# Nanobody variants against a bacterial 5'-deoxynucleotidase

The target is a bacterial 5'-deoxynucleotidase, or possibly one domain of it. The site is mostly helical and mixes hydrophobic side chains with charged ones.

Target sequence: MEIQKFTELMDLAERLKDTPRHSWTSRGRRESVAEHSWRLALMGIFMKDEFPEIQMEKLLKMCILHDMGEAFTGDIPAFEKTKQDSLTEEQALSSWIETLPSPYKEEFGDLYQEMNCLETLEARVCKALDKMEALIQHNEADLSTWLPLEYELQLSYGEKEVQFSEYMKTLKKEVNQISLDKIHKSKRRR

The binder is a 126-residue nanobody whose three binding loops are CDR1, CDR2 and CDR3.

Starting sequence: QVQLVESGGGLVQPGGSLRLSCVASGFEDSEDYFHIMGWFRQAPGKEREGLSRIDVDLDDTTSYSDSVKGRFTISRDNAKNTVYLQMNSLKPEDTAVYYCARYEIDLITGEREDYWGQGTQVTVSS

Predicted structure:
């Protein structure tokens, strides 16, 4: 890859450090898309023992790259995201991939198609962990950052995506129990 | 037996107003449950549409769909176990059966139960 093209790619990726999410750290700072993607990849590293057949390099690429489209559109919270918003992001991402030199153009095209089809173990694990990372971060945030809608959504979000795996279902169940305890403690103080 | 009963529907001219009521009975008020109430409607041949909700456990925080925002107001009278939908500036496209709903989450088990009323007809016609 030519060095100028490489620096252009890094300039684009830097936007994700400045792209805020509807999510906060336990200390109250608003999370960036880059930080979410980093922890998603970290979670993927620790999946090897539960999914020994997983292609770890592919999984980590999916985790790191899954939100690159948000460099173009910004982050749209799941409860606000429309089908048109998803299509707009997909179109921007596809156009960007077409600008990449080989072999990255072909590799990234195949990778995003695999993630969208959601049929392979790697794609399913990535998607489930993406949902779990968001819920874990939401549980770590102070309840004052929760929108009223999120008290309901917290418990149902990601349920579909974990169904393929007993391990992922157990993780979702544990994440939900933390959410329920958090809400319950808040009610008792009132 | 738990029950939601809607009332206040009827025939009204375009631009008119109606106030719907939903009386909840048989529900236990417990700190171990998280409660949401809301209004939905269904026009003939259309899917049921969420209109408004009130988050009882979040100091009666309210929200509205775009189709009714600014015209409809949800409110609650805790002493009467009643939720209201004030509908102003009614249009022919507001013609539908209106349903009250209650959503409960058991904060110990995580189990969810949805409860619906029988519906009340609202017809907006000249």
């Amino acid at each position: 890859m030519e060095i100028q093209k490489f620096t252009e790619l890094m300039d684009l990726a830097e936007r994700l450090k400045d792209t805020p999410r509807h999510s906060w750290t336990s200390r109250g700072r608003r999370e960036s898309v880059a930080e979410h993607s980093w922890r998603l990849a970290l979670m993927g590293i620790f999946m090897k023992d539960e999914f020994p057949e997983i292609q770890m390099e592919k999984l980590l690429k999916m985790c790191i790259l899954h939100d690159m489209g948000e460099a173009f559109t910004g982050d749209i919270p799941a409860f606000e995201k429309t089908k048109q918003d998803s299509l707009t992001e997909e179109q921007a991402l596809s156009s960007w991939i077409e600008t990449l030199p080989s072999p990255y153009k072909e590799e990234f095209g195949d990778l995003y198609q695999e993630m969208n089809c959601l049929e392979t173990l790697e794609a399913r694990v990535c998607k489930a962990l993406d949902k779990m990372e968001a819920l874990i971060q939401h549980n770590e945030a102070d309840l004052s950052t929760w929108l009223p809608l999120e008290y309901e959504l917290q418990l149902s979000y990601g349920e579909k995506e974990v169904q393929f795996s007993e391990y992922m279902k157990t993780l979702k169940k544990e994440v939900n129990q933390i959410s329920l305890d958090k809400i319950h403690k808040s009610k008792r103080r009132r | 037996q738990v029950q939601l009963v809607e009332s206040g529907g009827g025939l009204v001219q375009p631009g008119g107003s109606l106030r719907l009521s939903c009386v909840a009975s048989g529900f236990e008020d417990s700190e171990d449950y998280f409660h949401i109430m809301g209004w939905f409607r269904q026009a003939p041949g259309k899917e049921r549409e969420g209109l408004s909700r009130i988050d009882v456990d979040l100091d009666d925080t309210t929200s509205y769909s775009d189709s009714v925002k600014g015209r409809f107001t949800i409110s609650r009278d805790n002493a009467k176990n009643t939720v209201y939908l004030q509908m102003n500036s009614l249009k022919p496209e507001d013609t539908a059966v209106y349903y009250c709903a209650r959503y409960e989450i058991d904060l110990i088990t995580g189990e969810r139960e949805d409860y619906w009323g029988q519906g009340t007809q609202v017809t907006v016609s000249s």

Numbering runs sequentially along each chain and follows no antibody scheme. The site lies mainly in two stretches of the target, Leu143 to Leu155 and Leu180 to Arg188. Each mutant is compared with the parent sequence, meaning the best design up to that point. All structures and binding effects are computed, not measured.

## 1. Positions 105 and 114

Q: Can a mutant with leucine in place of Ile105 and tyrosine in place of Asp114 out-bind the starting sequence?

A: Yes, it is predicted to, and both CDR3 substitutions are carried forward. Ile105 rests against the target's Leu155, while leucine also reaches Leu180. Asp114 has no lasting contact, whereas tyrosine hydrogen-bonds to the target's Glu152. The binder's Arg112 loses its salt bridge to that glutamate, and its Phe34 leaves the target's Ile183. Either new contact could outweigh these losses.

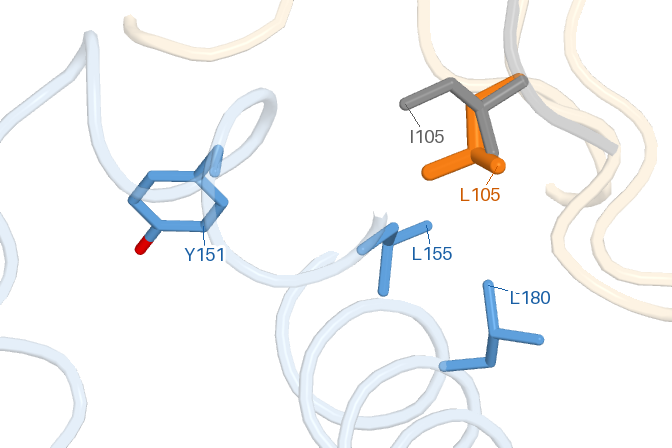
Leucine (new, orange) in place of Ile105 (old, gray), with target residues Tyr151, Leu155 and Leu180 in blue. In every panel, a dashed line is a polar contact in that particular model; the description keeps to bonds found in a majority of the models.

## 2. Positions 61 and 105

Q: Is a mutant with isoleucine in place of Thr61 and arginine in place of Leu105 worse at binding than the parent sequence?

A: Yes, it is predicted to be far worse. In the parent, Thr61 in CDR2 touches the target's Pro148, and Leu105 meets two target leucines. The mutant cannot be placed reliably. A charge among those leucines is probably costly, though isoleucine may contribute.

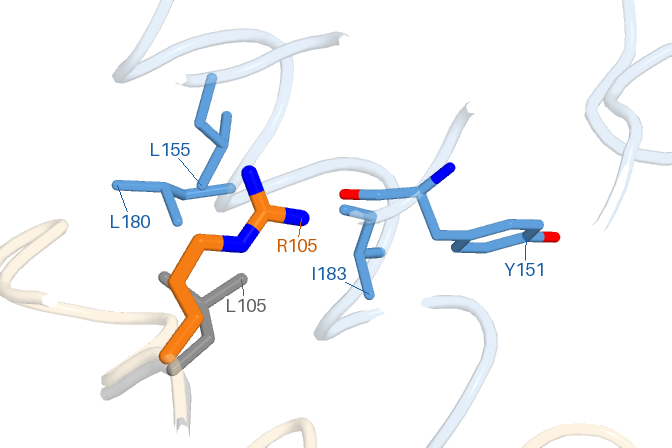
Arginine in place of Leu105, overlaid on the parent's pose, with target Tyr151, Leu155, Leu180 and Ile183.

## 3. Position 103

Q: How would phenylalanine in place of Tyr103 change the binder's engagement with the target?

A: It weakens predicted engagement. Either ring at this CDR3 position lies against the target's Glu152. The binder's Arg53 trades contact with target Leu149 for a hydrogen bond to the Pro148 backbone, while its Phe34 and Tyr114 gain packing. These shifts do not clearly explain why removing the hydroxyl hurts.

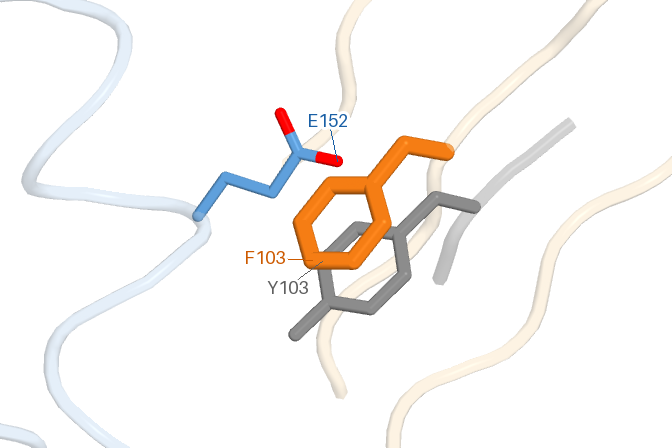
Phenylalanine in place of Tyr103, beside target Glu152.

## 4. Positions 58 and 108

Q: Compared with the parent sequence, does binding improve with valine in place of Leu58 and leucine in place of Ile108?

A: No, predicted binding declines sharply. Leu58 in CDR2 sits against the target's Pro148 and Tyr151, while Ile108 in CDR3 only grazes target Gln177 and His184. The shorter valine may cover less surface, but with two changes and no dependable structure, the cause stays open.

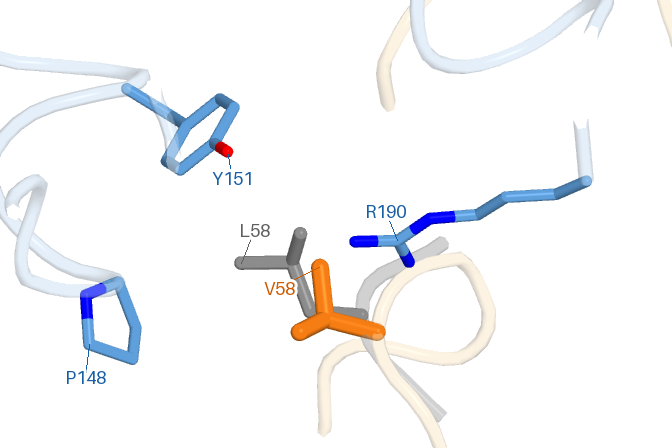
Valine in place of Leu58, overlaid on the parent's pose, with target Pro148, Tyr151 and Arg190.

## 5. Positions 31 and 108

Q: Can I order aspartate in place of Glu31 and glutamate in place of Ile108 without worrying about losing binding?

A: No, binding is expected to drop. Glu31 in CDR1 lies along the target's Arg188, and Ile108 is at the fringe of the interface. The mutant's placement is uncertain, so shorter reach at 31 and added charge at 108 are only possible explanations.

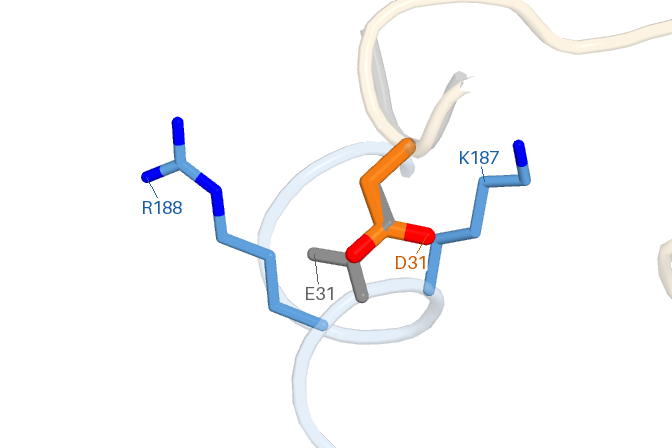
Aspartate in place of Glu31, with target Lys187 and Arg188.

## 6. Positions 33 and 114

Q: Can a mutant with asparagine in place of Tyr33 and lysine in place of Tyr114 out-bind the parent sequence?

A: No, it is predicted to fall far short. Tyr33 in CDR1 makes a backbone hydrogen bond with the target's Lys187, and Tyr114 bonds to target Glu152. No trustworthy arrangement emerges for the mutant. Lysine could in principle pair with glutamate, but losing either ring may unsettle the loops.

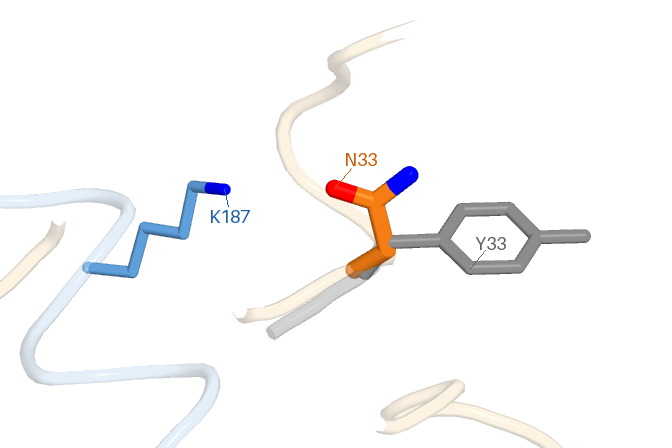
Asparagine in place of Tyr33, with target Lys187.

## 7. Position 105

Q: Is the mutant with tryptophan in place of Leu105 worse at binding than the parent sequence?

A: Yes, its computed binding is much worse. Leucine fits against the target's Leu155 and Leu180, whereas the mutant has no well-defined bound position. Since tryptophan is also hydrophobic, its size or shape is the likely problem.

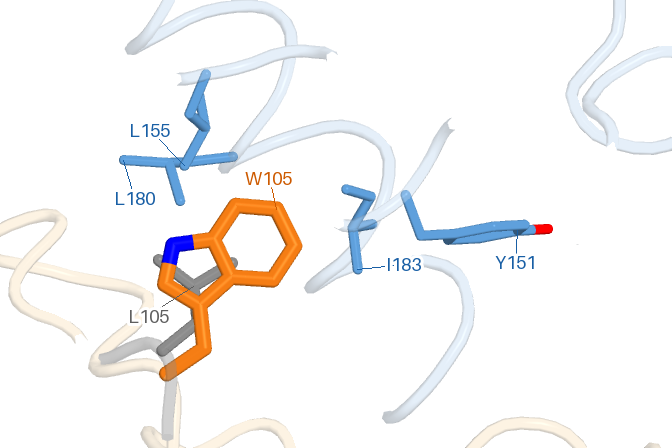
Tryptophan in place of Leu105, with target Tyr151, Leu155, Leu180 and Ile183.

## 8. Positions 36 and 58

Q: How would lysine in place of Ile36 and valine in place of Leu58 change engagement with the target?

A: They weaken modelled engagement. Ile36 in CDR1 only brushes the target's Glu152, while lysine forms a salt bridge with it and hydrogen-bonds to the Pro148 backbone. Valine keeps leucine's contact with target Tyr151 but loses Pro148. The binder's Tyr114 also loses its bond to Glu152, and its Arg53 leaves target Leu149. The new salt bridge may simply displace useful contacts.

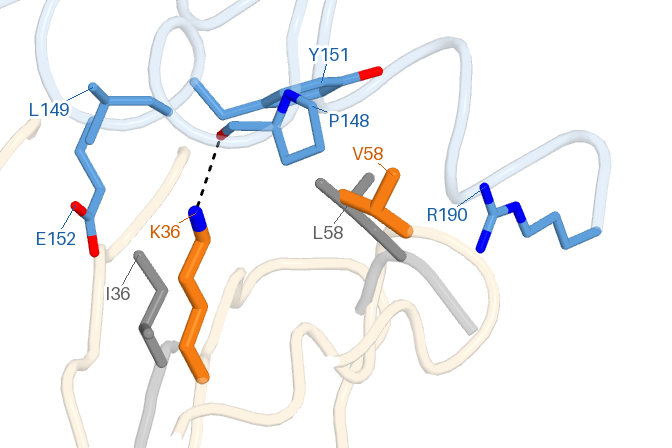
Valine in place of Leu58 and lysine in place of Ile36, with target Pro148, Leu149, Tyr151 and Glu152.

## 9. Positions 35 and 103

Q: Compared with the parent sequence, does binding improve with serine in place of His35 and phenylalanine in place of Tyr103?

A: Yes, predicted binding improves, and both substitutions are kept. Neither residue at 35, in CDR1, steadily touches the target, and the ring at 103 stays against target Glu152. The binder's Phe34 regains target Ile183, its Ile36 gains Pro148, and its Leu58 exchanges Pro148 for Lys187. Phenylalanine alone fared worse in mutant 3, so serine makes the difference in this pairing, perhaps by letting neighbouring side chains settle.

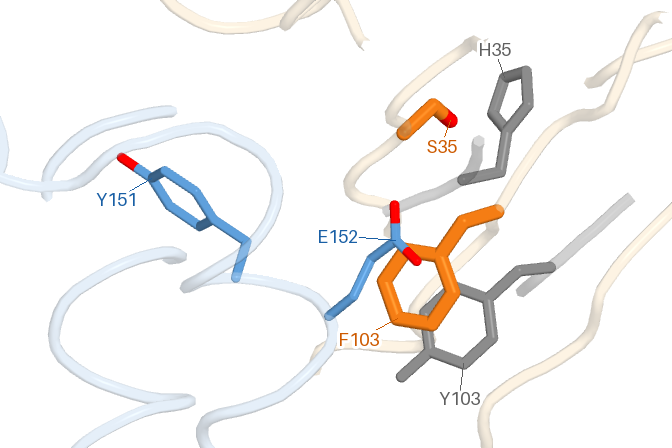
Phenylalanine in place of Tyr103 and serine in place of His35, with target Tyr151 and Glu152.

## 10. Positions 61 and 103

Q: Can I order tyrosine in place of Thr61 and arginine in place of Phe103 without losing binding?

A: No, binding is expected to drop steeply. Tyrosine presses on the target's Pro148, which Thr61 now only skims. Where Phe103 lay against target Glu152, arginine forms a salt bridge, as does the binder's Arg112. Despite these and other gains, the binder's Arg53 loses its own bridge to Glu152 and its contact with target Leu149. Arginines crowding one glutamate may be responsible, though tyrosine's effect cannot be separated.

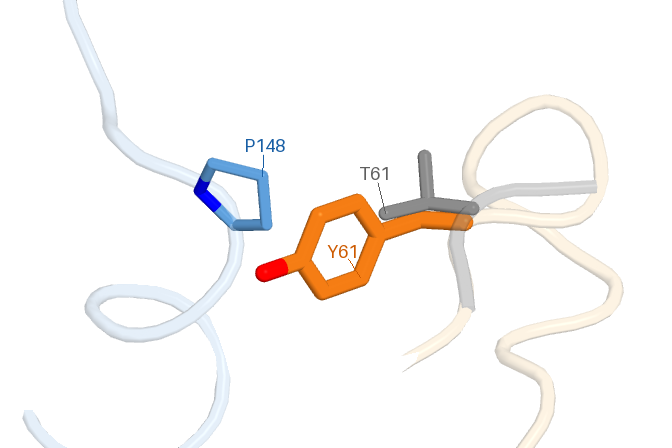
Tyrosine in place of Thr61 beside target Pro148, with the parent overlaid on the mutant's pose.

## 11. Position 107

Q: Can the mutant with methionine in place of Leu107 out-bind the parent sequence?

A: No, it falls far short in the prediction. Leu107 in CDR3 nestles against the target's Ile183 and His184, and the mutant yields no reliable complex. Methionine is longer and more flexible, so leucine's shape probably matters.

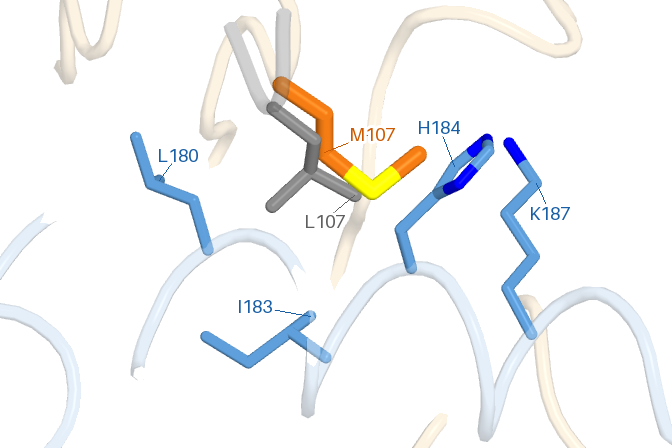
Methionine in place of Leu107, with target Leu180, Ile183, His184 and Lys187.

## 12. Position 103

Q: Is the mutant with asparagine in place of Phe103 worse at binding than the parent sequence?

A: Yes, it is predicted to be worse. Both residues touch the target's Glu152, and the binder's Arg112 gains contact there too, so the contacts do not explain the decline. A ring may fill this space better than a small polar amide.

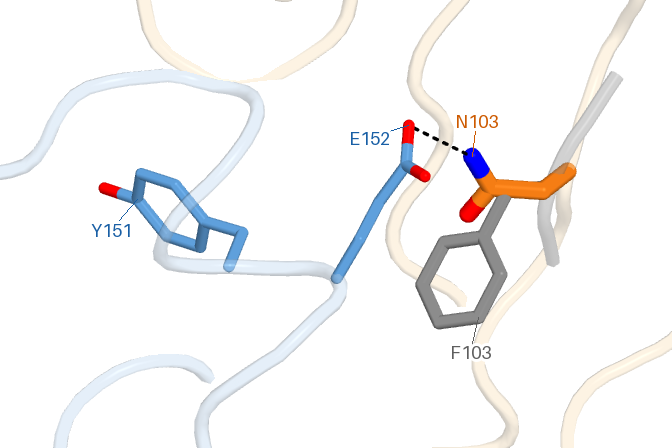
Asparagine in place of Phe103, with target Tyr151 and Glu152.

## 13. Position 112

Q: How would glutamine in place of Arg112 change engagement with the target?

A: It strengthens predicted engagement, and this mutant becomes the parent sequence. Arg112 in CDR3 leans on the target's Leu155, whereas glutamine hardly reaches Leu155 or Glu152. The binder's Leu105 also lets go of Leu155. The contacts offer no explanation, though removing a bulky charge that no longer forms a salt bridge with the target might help.

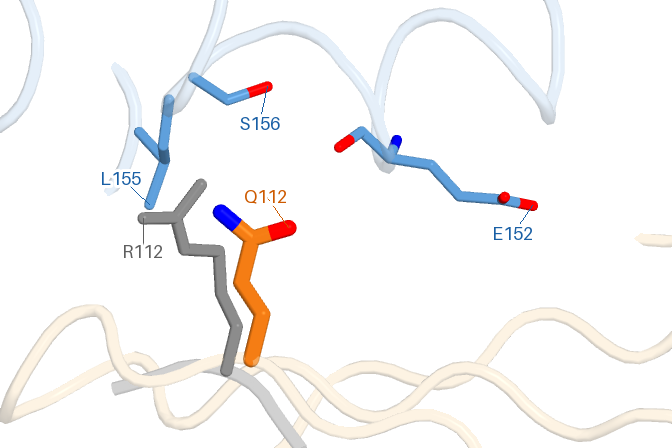
Glutamine in place of Arg112, with target Glu152, Leu155 and Ser156.

## 14. Positions 33 and 103

Q: Compared with the parent sequence, does binding improve with isoleucine in place of both Tyr33 and Phe103?

A: No, computed binding declines greatly. The parent's Tyr33 has a backbone hydrogen bond with target Lys187, and its Phe103 rests on target Glu152. The mutant's contacts cannot be established. As in mutant 6, two rings disappear together, and either may help shape its loop.

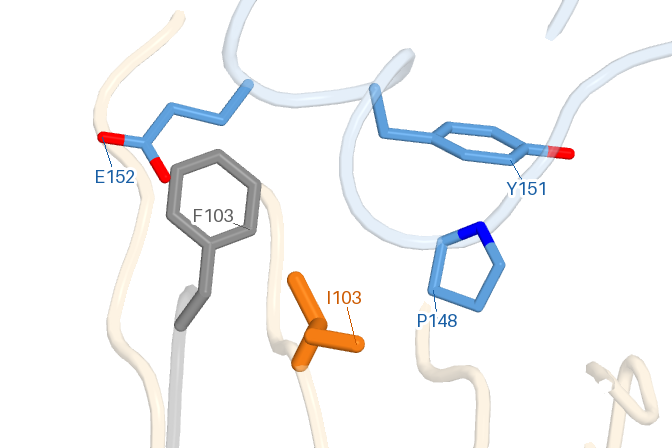
Isoleucine in place of Phe103, with target Pro148, Tyr151 and Glu152.

## 15. Position 107

Q: Can I order isoleucine in place of Leu107 without worrying about losing binding?

A: No, binding is predicted to drop. Isoleucine keeps leucine's contacts with the target's Ile183 and His184 and adds Leu180 and Lys187. However, the binder's Glu31 and Asp32 both lose hydrogen bonds to His184. Branching closer to the backbone may disturb those bonds, at a cost the extra packing does not repay.

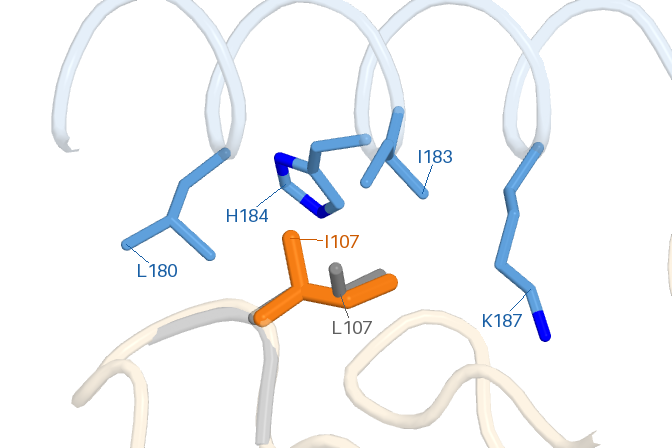
Isoleucine in place of Leu107, with target Leu180, Ile183, His184 and Lys187.

## 16. Positions 58 and 105

Q: Can a mutant with glutamine in place of Leu58 and valine in place of Leu105 out-bind the parent sequence?

A: No, it is predicted to fall short by a wide margin. Leu58 meets the target's Tyr151, Ser186 and Lys187, while glutamine instead engages target Arg190 through packing and a backbone hydrogen bond. Valine touches target Leu155 rather than leucine's partner, Leu180. Lost hydrophobic packing at either position could account for the result.

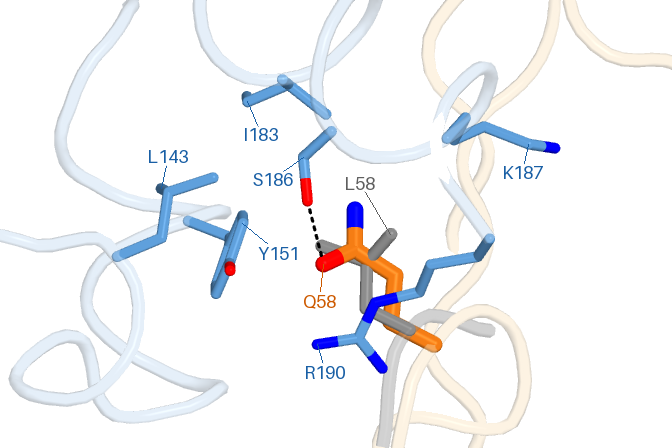
Glutamine in place of Leu58, with target residues including Tyr151, Ser186, Lys187 and Arg190.

## What the predictions favor

Mutant 13 is the best design overall, with a confidently modelled interface and far better predicted binding than the start. It carries serine in place of His35, phenylalanine in place of Tyr103, leucine in place of Ile105, glutamine in place of Arg112 and tyrosine in place of Asp114.

Final sequence: QVQLVESGGGLVQPGGSLRLSCVASGFEDSEDYFSIMGWFRQAPGKEREGLSRIDVDLDDTTSYSDSVKGRFTISRDNAKNTVYLQMNSLKPEDTAVYYCARFELDLITGEQEYYWGQGTQVTVSS

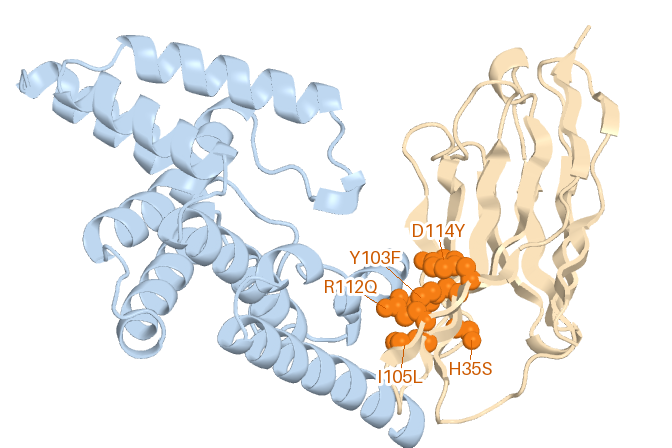
The final complex, with the target pale blue, the binder pale orange and side chains that differ from the start as orange spheres.

Around the target's Glu152, the predictions favor a salt bridge from the binder's Arg53, a hydrogen bond from Tyr114 and an aromatic ring at 103. Phenylalanine is favored there when paired with a small serine at 35, and neutral glutamine is preferred to arginine at 112.

For packing, they favor binder leucines at 58, 105 and 107, facing the target's Tyr151, Leu180 and Ile183 respectively, with the binder's Phe34 spanning Tyr151 and Ile183. Binder residues 30 to 33 supply hydrogen bonds to the target's His184 and Lys187, and the binder's Asp57 pairs with that lysine.

They disfavor tryptophan at 105 and even close relatives of leucine at 107. Mutants that replace Tyr33 or Leu58, or add positive charge beside the target's Glu152, also fare worse, although each carries a second substitution. An added contact is a poor guide when it comes at the expense of established ones.